Client: The target is a cupin 2 conserved barrel domain-containing protein from an unclassified Chloroflexota bacterium, possibly just one domain of it: MPGLMKKNLDAPDETMSYPDGSRAQMLALGESFVARSTLLPGWSWDTQVRRYGGGPSCPMTHREYVVSGRIRYVFDDGSEAEAQPGDHLLIPPGHRGAVIGGEPCVLLDW

The starting binder is a nanobody: QVQLVESGGGLVQVGGSLRLSCVVSGSIFSFYKIGWYRQAPGKRREMVADIDRYDKITYAGSVKGRFTISRDNAKKTSYLQMNNVKPEDTGVYYCRLDTDFKYWGQGTQVTVSS

Predicted starting complex, target first:
């Protein structure tokens, strides 16, 4: 084998599920990772994470690509940003996401 | 389910060195931020160091230059190298994995004696 590693997000190594049915499907590939989040309308950090014992905001840096749908981020300093399909984001720690509109938001994260 | 186990604590002389380890199971370790926190008697638990999914490291000012955090993704282990320890470094050291939720280990005692 020439060292090819192949996995598919439809058969993830790990799935994180939210109470509303939203989910993140995750793969590890050697030292790297990739995830696909499918966040349903009404999903937000506050309703799906904070309410269930998570912190007031996400402490991680994310590098994301919006595949479909729209999402708003509110940051700890009070600033906000919206993202739409095709947006490529570097998101600092201290953010809270909320899906906008009636369509699911699908994100890739690596 | 996510579990974190710290080890390597104990008695160390002022100016000495100690290395703590935290082994994580039940998650894609490389995906998440891992950090070390400490709690001295009568004080709040405070951040010591963390390392994010992209290997960006943050230190508390009180330990910068003396402590080094690292991780080995293949072993799902984080290390805290403590050099030139001081009496104020005494406390219980905890590792924490930050997913959407925070998962803590049970802690390991570090006691700095003169």

Where do the two meet?

Consultant: Numbering each chain sequentially, with no antibody scheme, CDR1 lies against target strand residues E14, M26 and F33 and reaches loop residues P59 and M60. CDR2 meets target T61, R63, D109 and W110, while CDR3 covers target M16, Y18 and the helical W45 and V49. All structures and binding outcomes here come from computer prediction, not measurement.

Client: What happens with Y32K and K33L in CDR1?

Consultant: Y32 rests on target M60, and K33 hydrogen-bonds to the backbone of target P59. The mutant is predicted to bind more weakly than the starting design, which remains the parent. K32 forms a salt bridge with target E14 and L33 touches P59 and M60, but the nanobody shifts. Leucine's side chain cannot donate the bond to P59, which may contribute.

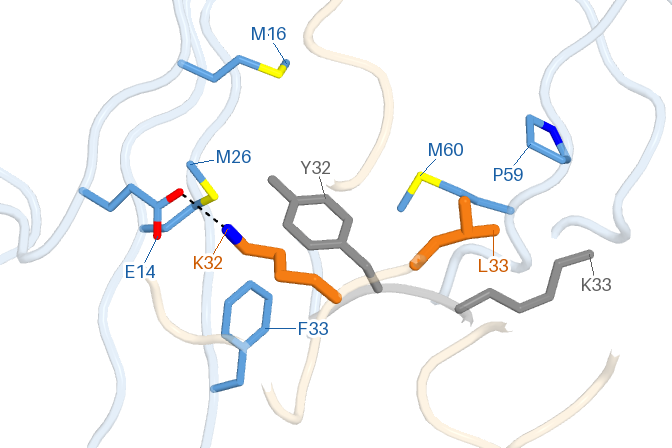
Y32K and K33L near target E14, P59 and M60, with old side chains gray, new ones orange and target residues blue. Only one of the repeated predictions is pictured each time, with dashes for its possible hydrogen bonds; the text counts only contacts that most of the models share.

Client: And T99Y with K102E, in CDR3?

Consultant: T99 only grazes target M16 and P59, as K102 does target G55. Predicted binding is tighter, so this mutant becomes the parent. Y99 lies against target M16, M26, M60 and H62 and hydrogen-bonds to D109, while E102 has no lasting contact. Tyrosine probably helps by filling space among the methionines, though the pair leaves its share uncertain.

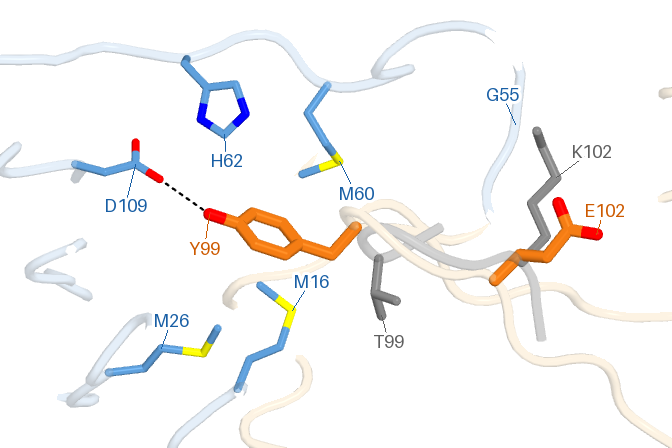
T99Y and K102E with target M16, M26, G55, M60, H62 and D109.

Client: What about D98T and D100S, in the same loop?

Consultant: D98 sits on target P59. D100 touches target M16, Y18, W45 and V49 and hydrogen-bonds to Y18. This pair is predicted to bind more tightly, and both mutations carry forward. S100 keeps the bond and those contacts except V49, while T98 just brushes the target. Removing two charges from beside largely nonpolar surfaces may lower the cost of shedding water.

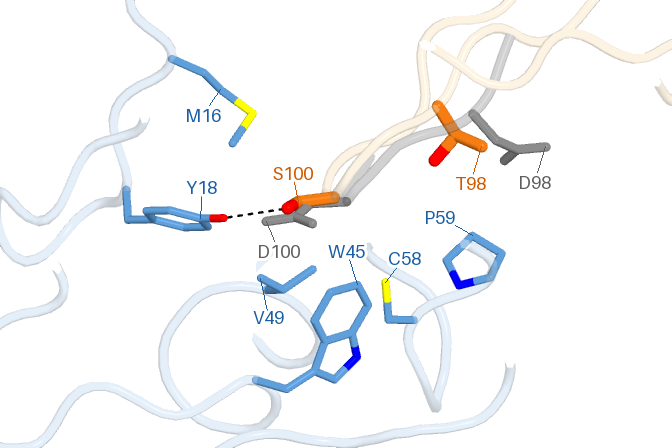
D100S and D98T with target M16, Y18, W45, V49 and P59.

Client: Suppose CDR2 takes R53F and Y54F.

Consultant: R53 touches target F33 and M60, bonds to the T61 backbone and forms a salt bridge with D109. Y54 lies against target F33, T61, R63 and W110, bonding to the W110 backbone. The prediction is much weaker binding, and the parent stays. No reliable pose emerges, so the new contacts are unknown. Losing both the charge and the hydroxyl plausibly removes the loop's polar anchors.

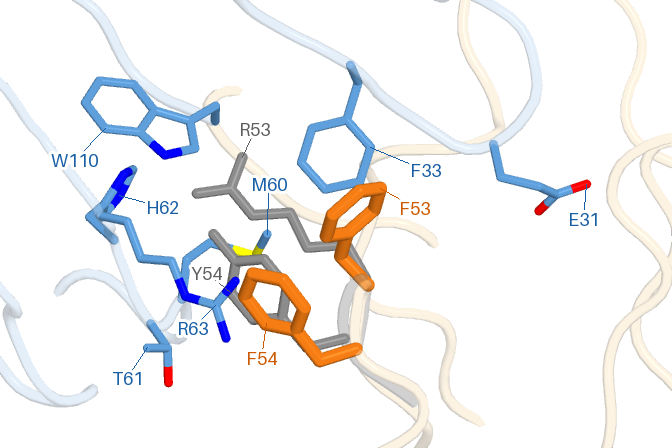
Y54F and R53F laid onto the parent's pose, with target F33, T61, R63 and W110.

Client: How does S100F with E102S fare?

Consultant: S100 touches target M16, Y18 and W45 and bonds to Y18; E102 has no stable partner. The mutant is predicted to bind far more weakly and is set aside. F100 adds target V49 but loses the hydrogen bond, and S102 stays free. Binder Y99 also leaves target M26, so the bulky ring may be disturbing the loop.

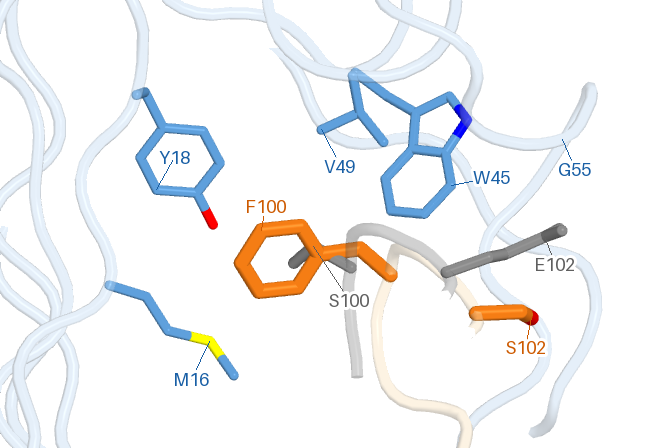
S100F and E102S with target M16, Y18, W45, V49 and G55.

Client: And S100N with F101I?

Consultant: S100 has its bond to target Y18, and F101, next along CDR3, rests on target Y18 and V49. Weaker binding is predicted, leaving the parent in place. N100 retains the bond but loses target M16, which becomes I101's only contact. The bond alone is evidently not enough; the ring's cover of Y18 and V49 may matter too.

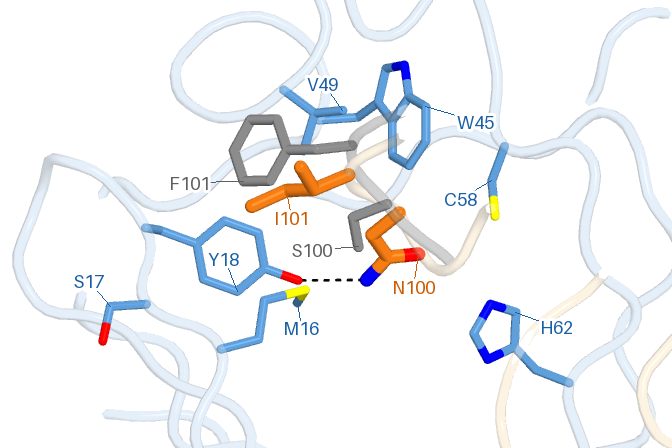
S100N and F101I with target M16, Y18, W45 and V49.

Client: What do F31Y and Y32V do in CDR1?

Consultant: F31 contacts target M26, F33, V34, A35 and D109. Y32 now lies on target E14 and M26, bonding to E14. Predicted binding becomes much weaker, so neither mutation stays. Y31 keeps only M26 and F33, and V32 merely skims M60. The added hydroxyl may fit this mostly nonpolar patch poorly, and valine cannot supply the E14 bond.

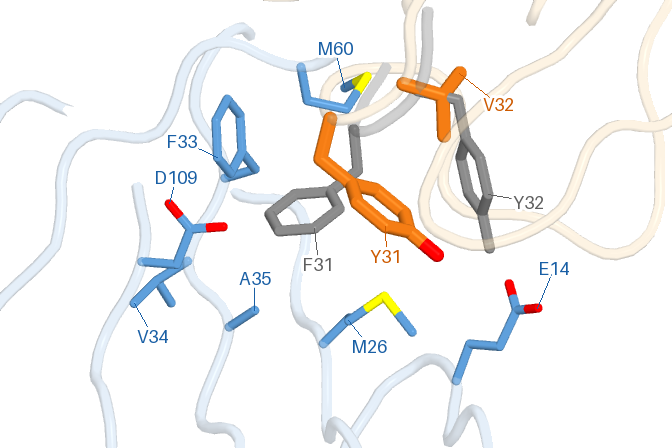
F31Y and Y32V with target E14, M26, F33, V34 and A35.

Client: What about K33R with F101M?

Consultant: K33 bonds to the target's P59 backbone and touches M60; F101 covers target Y18 and V49. This mutant is predicted to bind more weakly and is dropped. R33 reproduces lysine's contacts, whereas M101 finds no lasting partner. That points tentatively to the missing ring, since a flexible chain is harder to hold in place.

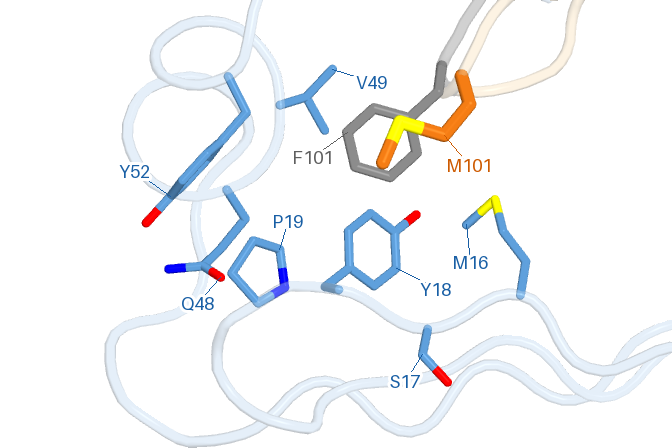
F101M with target Y18, V49 and Y52.

Client: And F31Y together with R53W?

Consultant: F31 sits in the patch around target M26 and F33, and R53 pairs with target D109. The pair is predicted to bind much more weakly; the parent stands. Y31 loses target V34 and D109. W53 touches target F33 and W110 and keeps the T61 backbone bond, but has no salt bridge. Binder Y54 also loses packing on F33 and W110, suggesting that the larger ring crowds it.

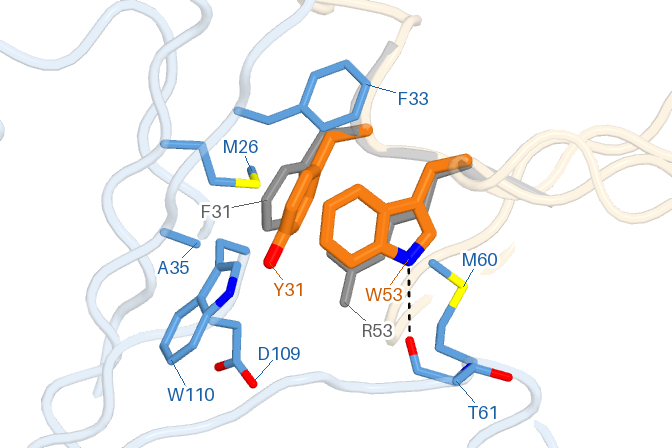
F31Y and R53W with target M26, F33, T61, D109 and W110.

Client: What if R53W comes with R96M instead?

Consultant: R53 supplies that salt bridge, while R96 in CDR3 hardly reaches target P59. Binding is again predicted to be weaker, though less drastically, and the parent is kept. W53 touches target F33, M60 and W110, and M96 has no steady contact. Binder Y99 and S100 lose their bonds to target D109 and Y18. Both tryptophan mutants suggest that extra packing cannot replace the charge pair.

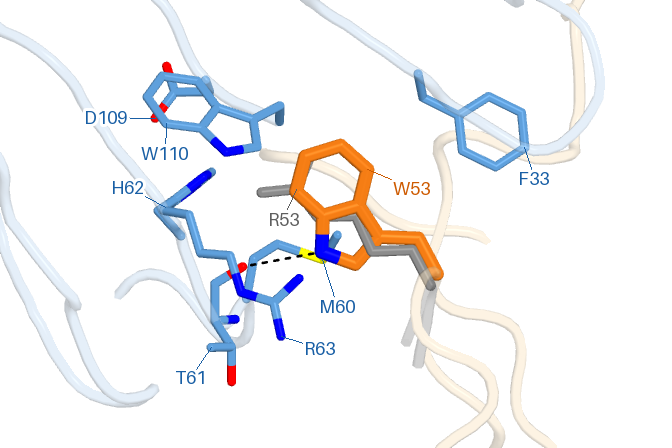
R53W with target F33, M60, T61, D109 and W110.

Client: How about F31P and Y99T?

Consultant: Both old rings touch target M26; F31 also covers the F33 patch, and Y99 reaches target M16, M60, H62 and D109. The mutant is predicted to bind more weakly and goes no further. P31 retains only F33, and T99 scarcely meets M16 and M60. Both side chains are probably too short to fill their spaces.

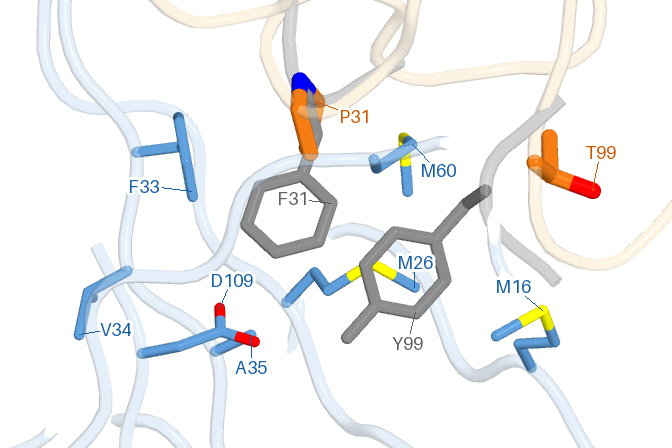
Y99T and F31P with target M16, M26, F33 and M60.

Client: And D52E in CDR2 with Y99L?

Consultant: D52 lightly touches target T61, while Y99 lies among the target's methionines and bonds to D109. The prediction is weaker binding, so the parent holds. E52 gains bonds to T61's side chain and backbone, but L99 keeps only M16 and M60. The new bonds apparently do not offset the lost reach to M26, H62 and D109.

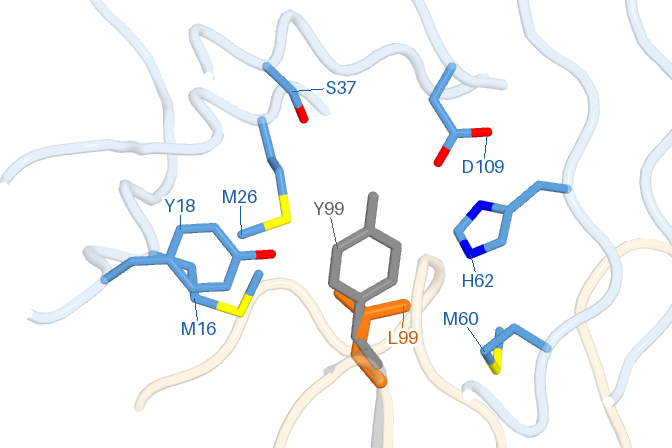
Y99L with target M16, M26, M60, H62 and D109.

Client: What do you expect from Y99Q with S100D?

Consultant: Y99 spans target M16, M26, M60 and H62, and S100 bonds to target Y18. Together the mutations are predicted to weaken binding, and neither is kept. D100 preserves the bond and adds target V49, but Q99 makes only glancing contacts. Glutamine likely lacks the broad face needed here, and the restored charge may cost something too.

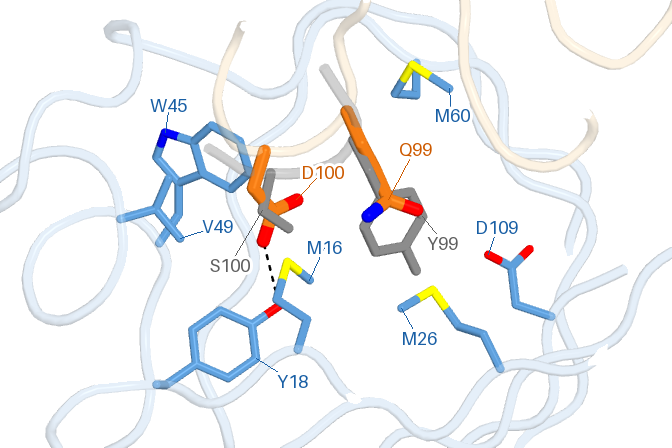
Y99Q and S100D with target M16, Y18, M26 and V49.

Client: What about S27G in CDR1 and Y54T?

Consultant: S27 grazes target E14. Y54 touches target F33, T61, R63 and W110, with a bond to the W110 backbone. This mutant is predicted to bind more weakly, leaving the parent unchanged. G27 still grazes E14, while T54 just brushes T61 and R63. Losing tyrosine's packing and bond is the likelier cause.

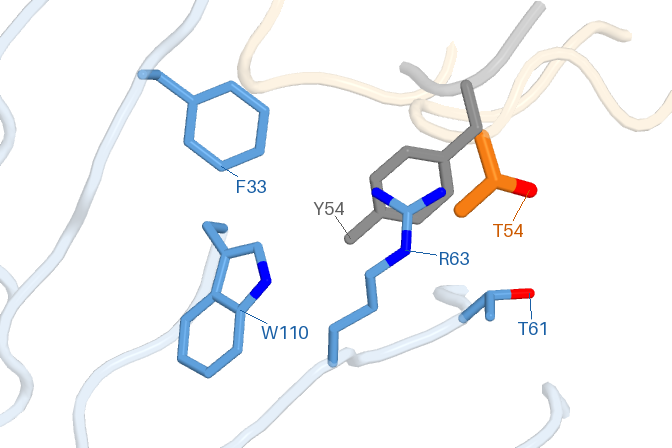
Y54T with target F33, T61, R63 and W110.

Client: And F31L with D55N in CDR2?

Consultant: F31 contacts target M26, F33, V34, A35 and D109; D55 has no regular partner. Tighter binding is predicted, and this mutant takes over as parent. L31 keeps M26, F33 and V34, and N55 remains free. The contacts don't explain the gain. Leucine may fit more comfortably, or removing the charge may help.

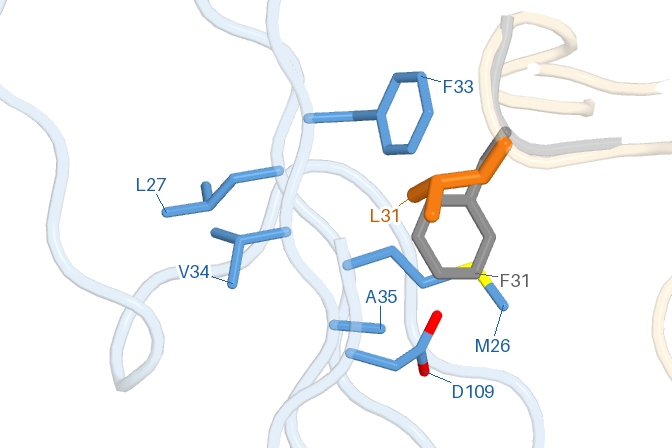
F31L with target M26, F33, V34, A35 and D109.

Client: What happens with Y99W and F101Y?

Consultant: In this parent, Y99 touches target M16, M26 and H62 and bonds to D109, while F101 covers target M16, Y18 and V49. Predicted binding is about the same, so the parent stays. W99 loses the bond but adds target A24. Y101 trades M16 for Q48, bonding to its backbone, and binder S100 loses target Y18. Gains and losses may cancel, with rings apparently tolerated at both positions.

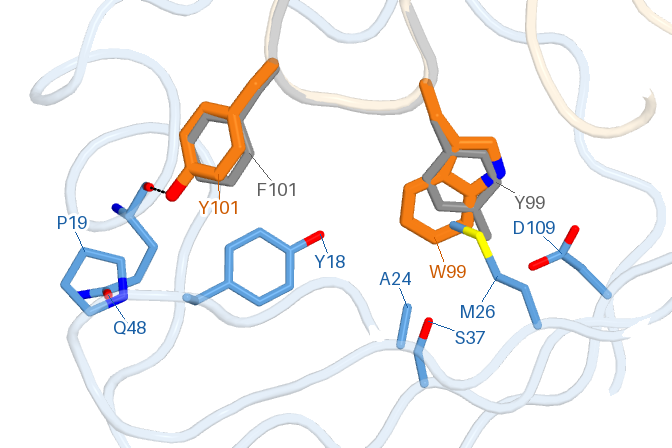
Y99W and F101Y with target Y18, A24, M26, Q48 and D109.

Client: And I28T with L31R in CDR1?

Consultant: I28 lies on target D13, M26 and L27, its backbone bonding to E14. L31 touches target M26, F33 and V34. The mutant is predicted to bind far more weakly and is discarded. T28 adds a bond to E14 but loses isoleucine's packing, and R31 keeps only M26 and F33. Polar and charged groups probably suit this greasy surface badly.

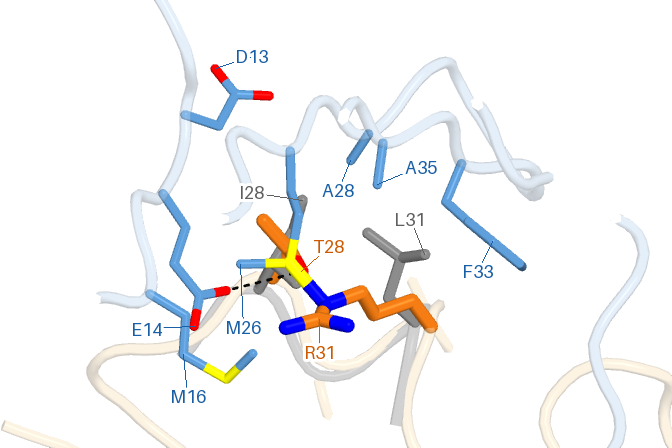
L31R and I28T with target D13, E14, M26 and F33.

Client: Which design comes out best overall?

Consultant: The one carrying F31L, D55N, D98T, T99Y, D100S and K102E. It has a confidently modelled interface and is predicted to bind much more tightly than the start: QVQLVESGGGLVQVGGSLRLSCVVSGSIFSLYKIGWYRQAPGKRREMVADIDRYNKITYAGSVKGRFTISRDNAKKTSYLQMNNVKPEDTGVYYCRLTYSFEYWGQGTQVTVSS

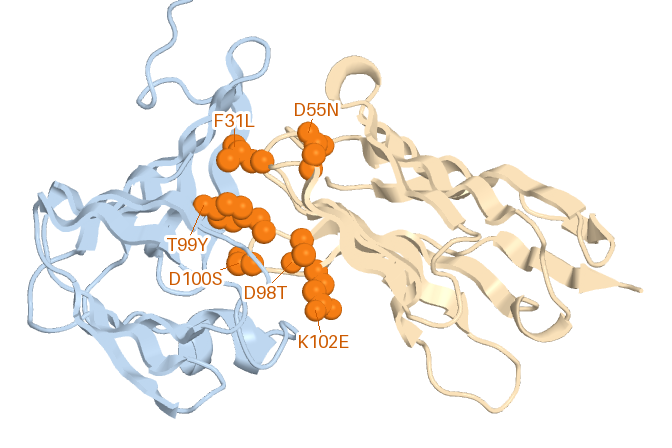
The whole final complex, with the target pale blue, the binder pale orange and side chains that differ from the start as orange spheres.

Client: So what does this target want from a binder?

Consultant: Mutations came in pairs, so individual preferences are inferred. In CDR1, the predictions favor nonpolar I28 and L31 against the target surface around M26, with Y32 and K33 bonding to target E14 and the P59 backbone. In CDR2, they favor R53 paired with target D109 and Y54 reaching target W110. In CDR3, they favor a large aromatic at 99 against target M16, M26 and H62, a small neutral serine at 100 bonding to target Y18, and a ring at 101 over target Y18 and V49.

They disfavor tyrosine, proline or arginine at 31, uncharged rings at 53, a short side chain at 54, bulk at 100, and non-aromatic residues at 99 or 101. An extra hydrogen bond seldom appears to repay lost packing.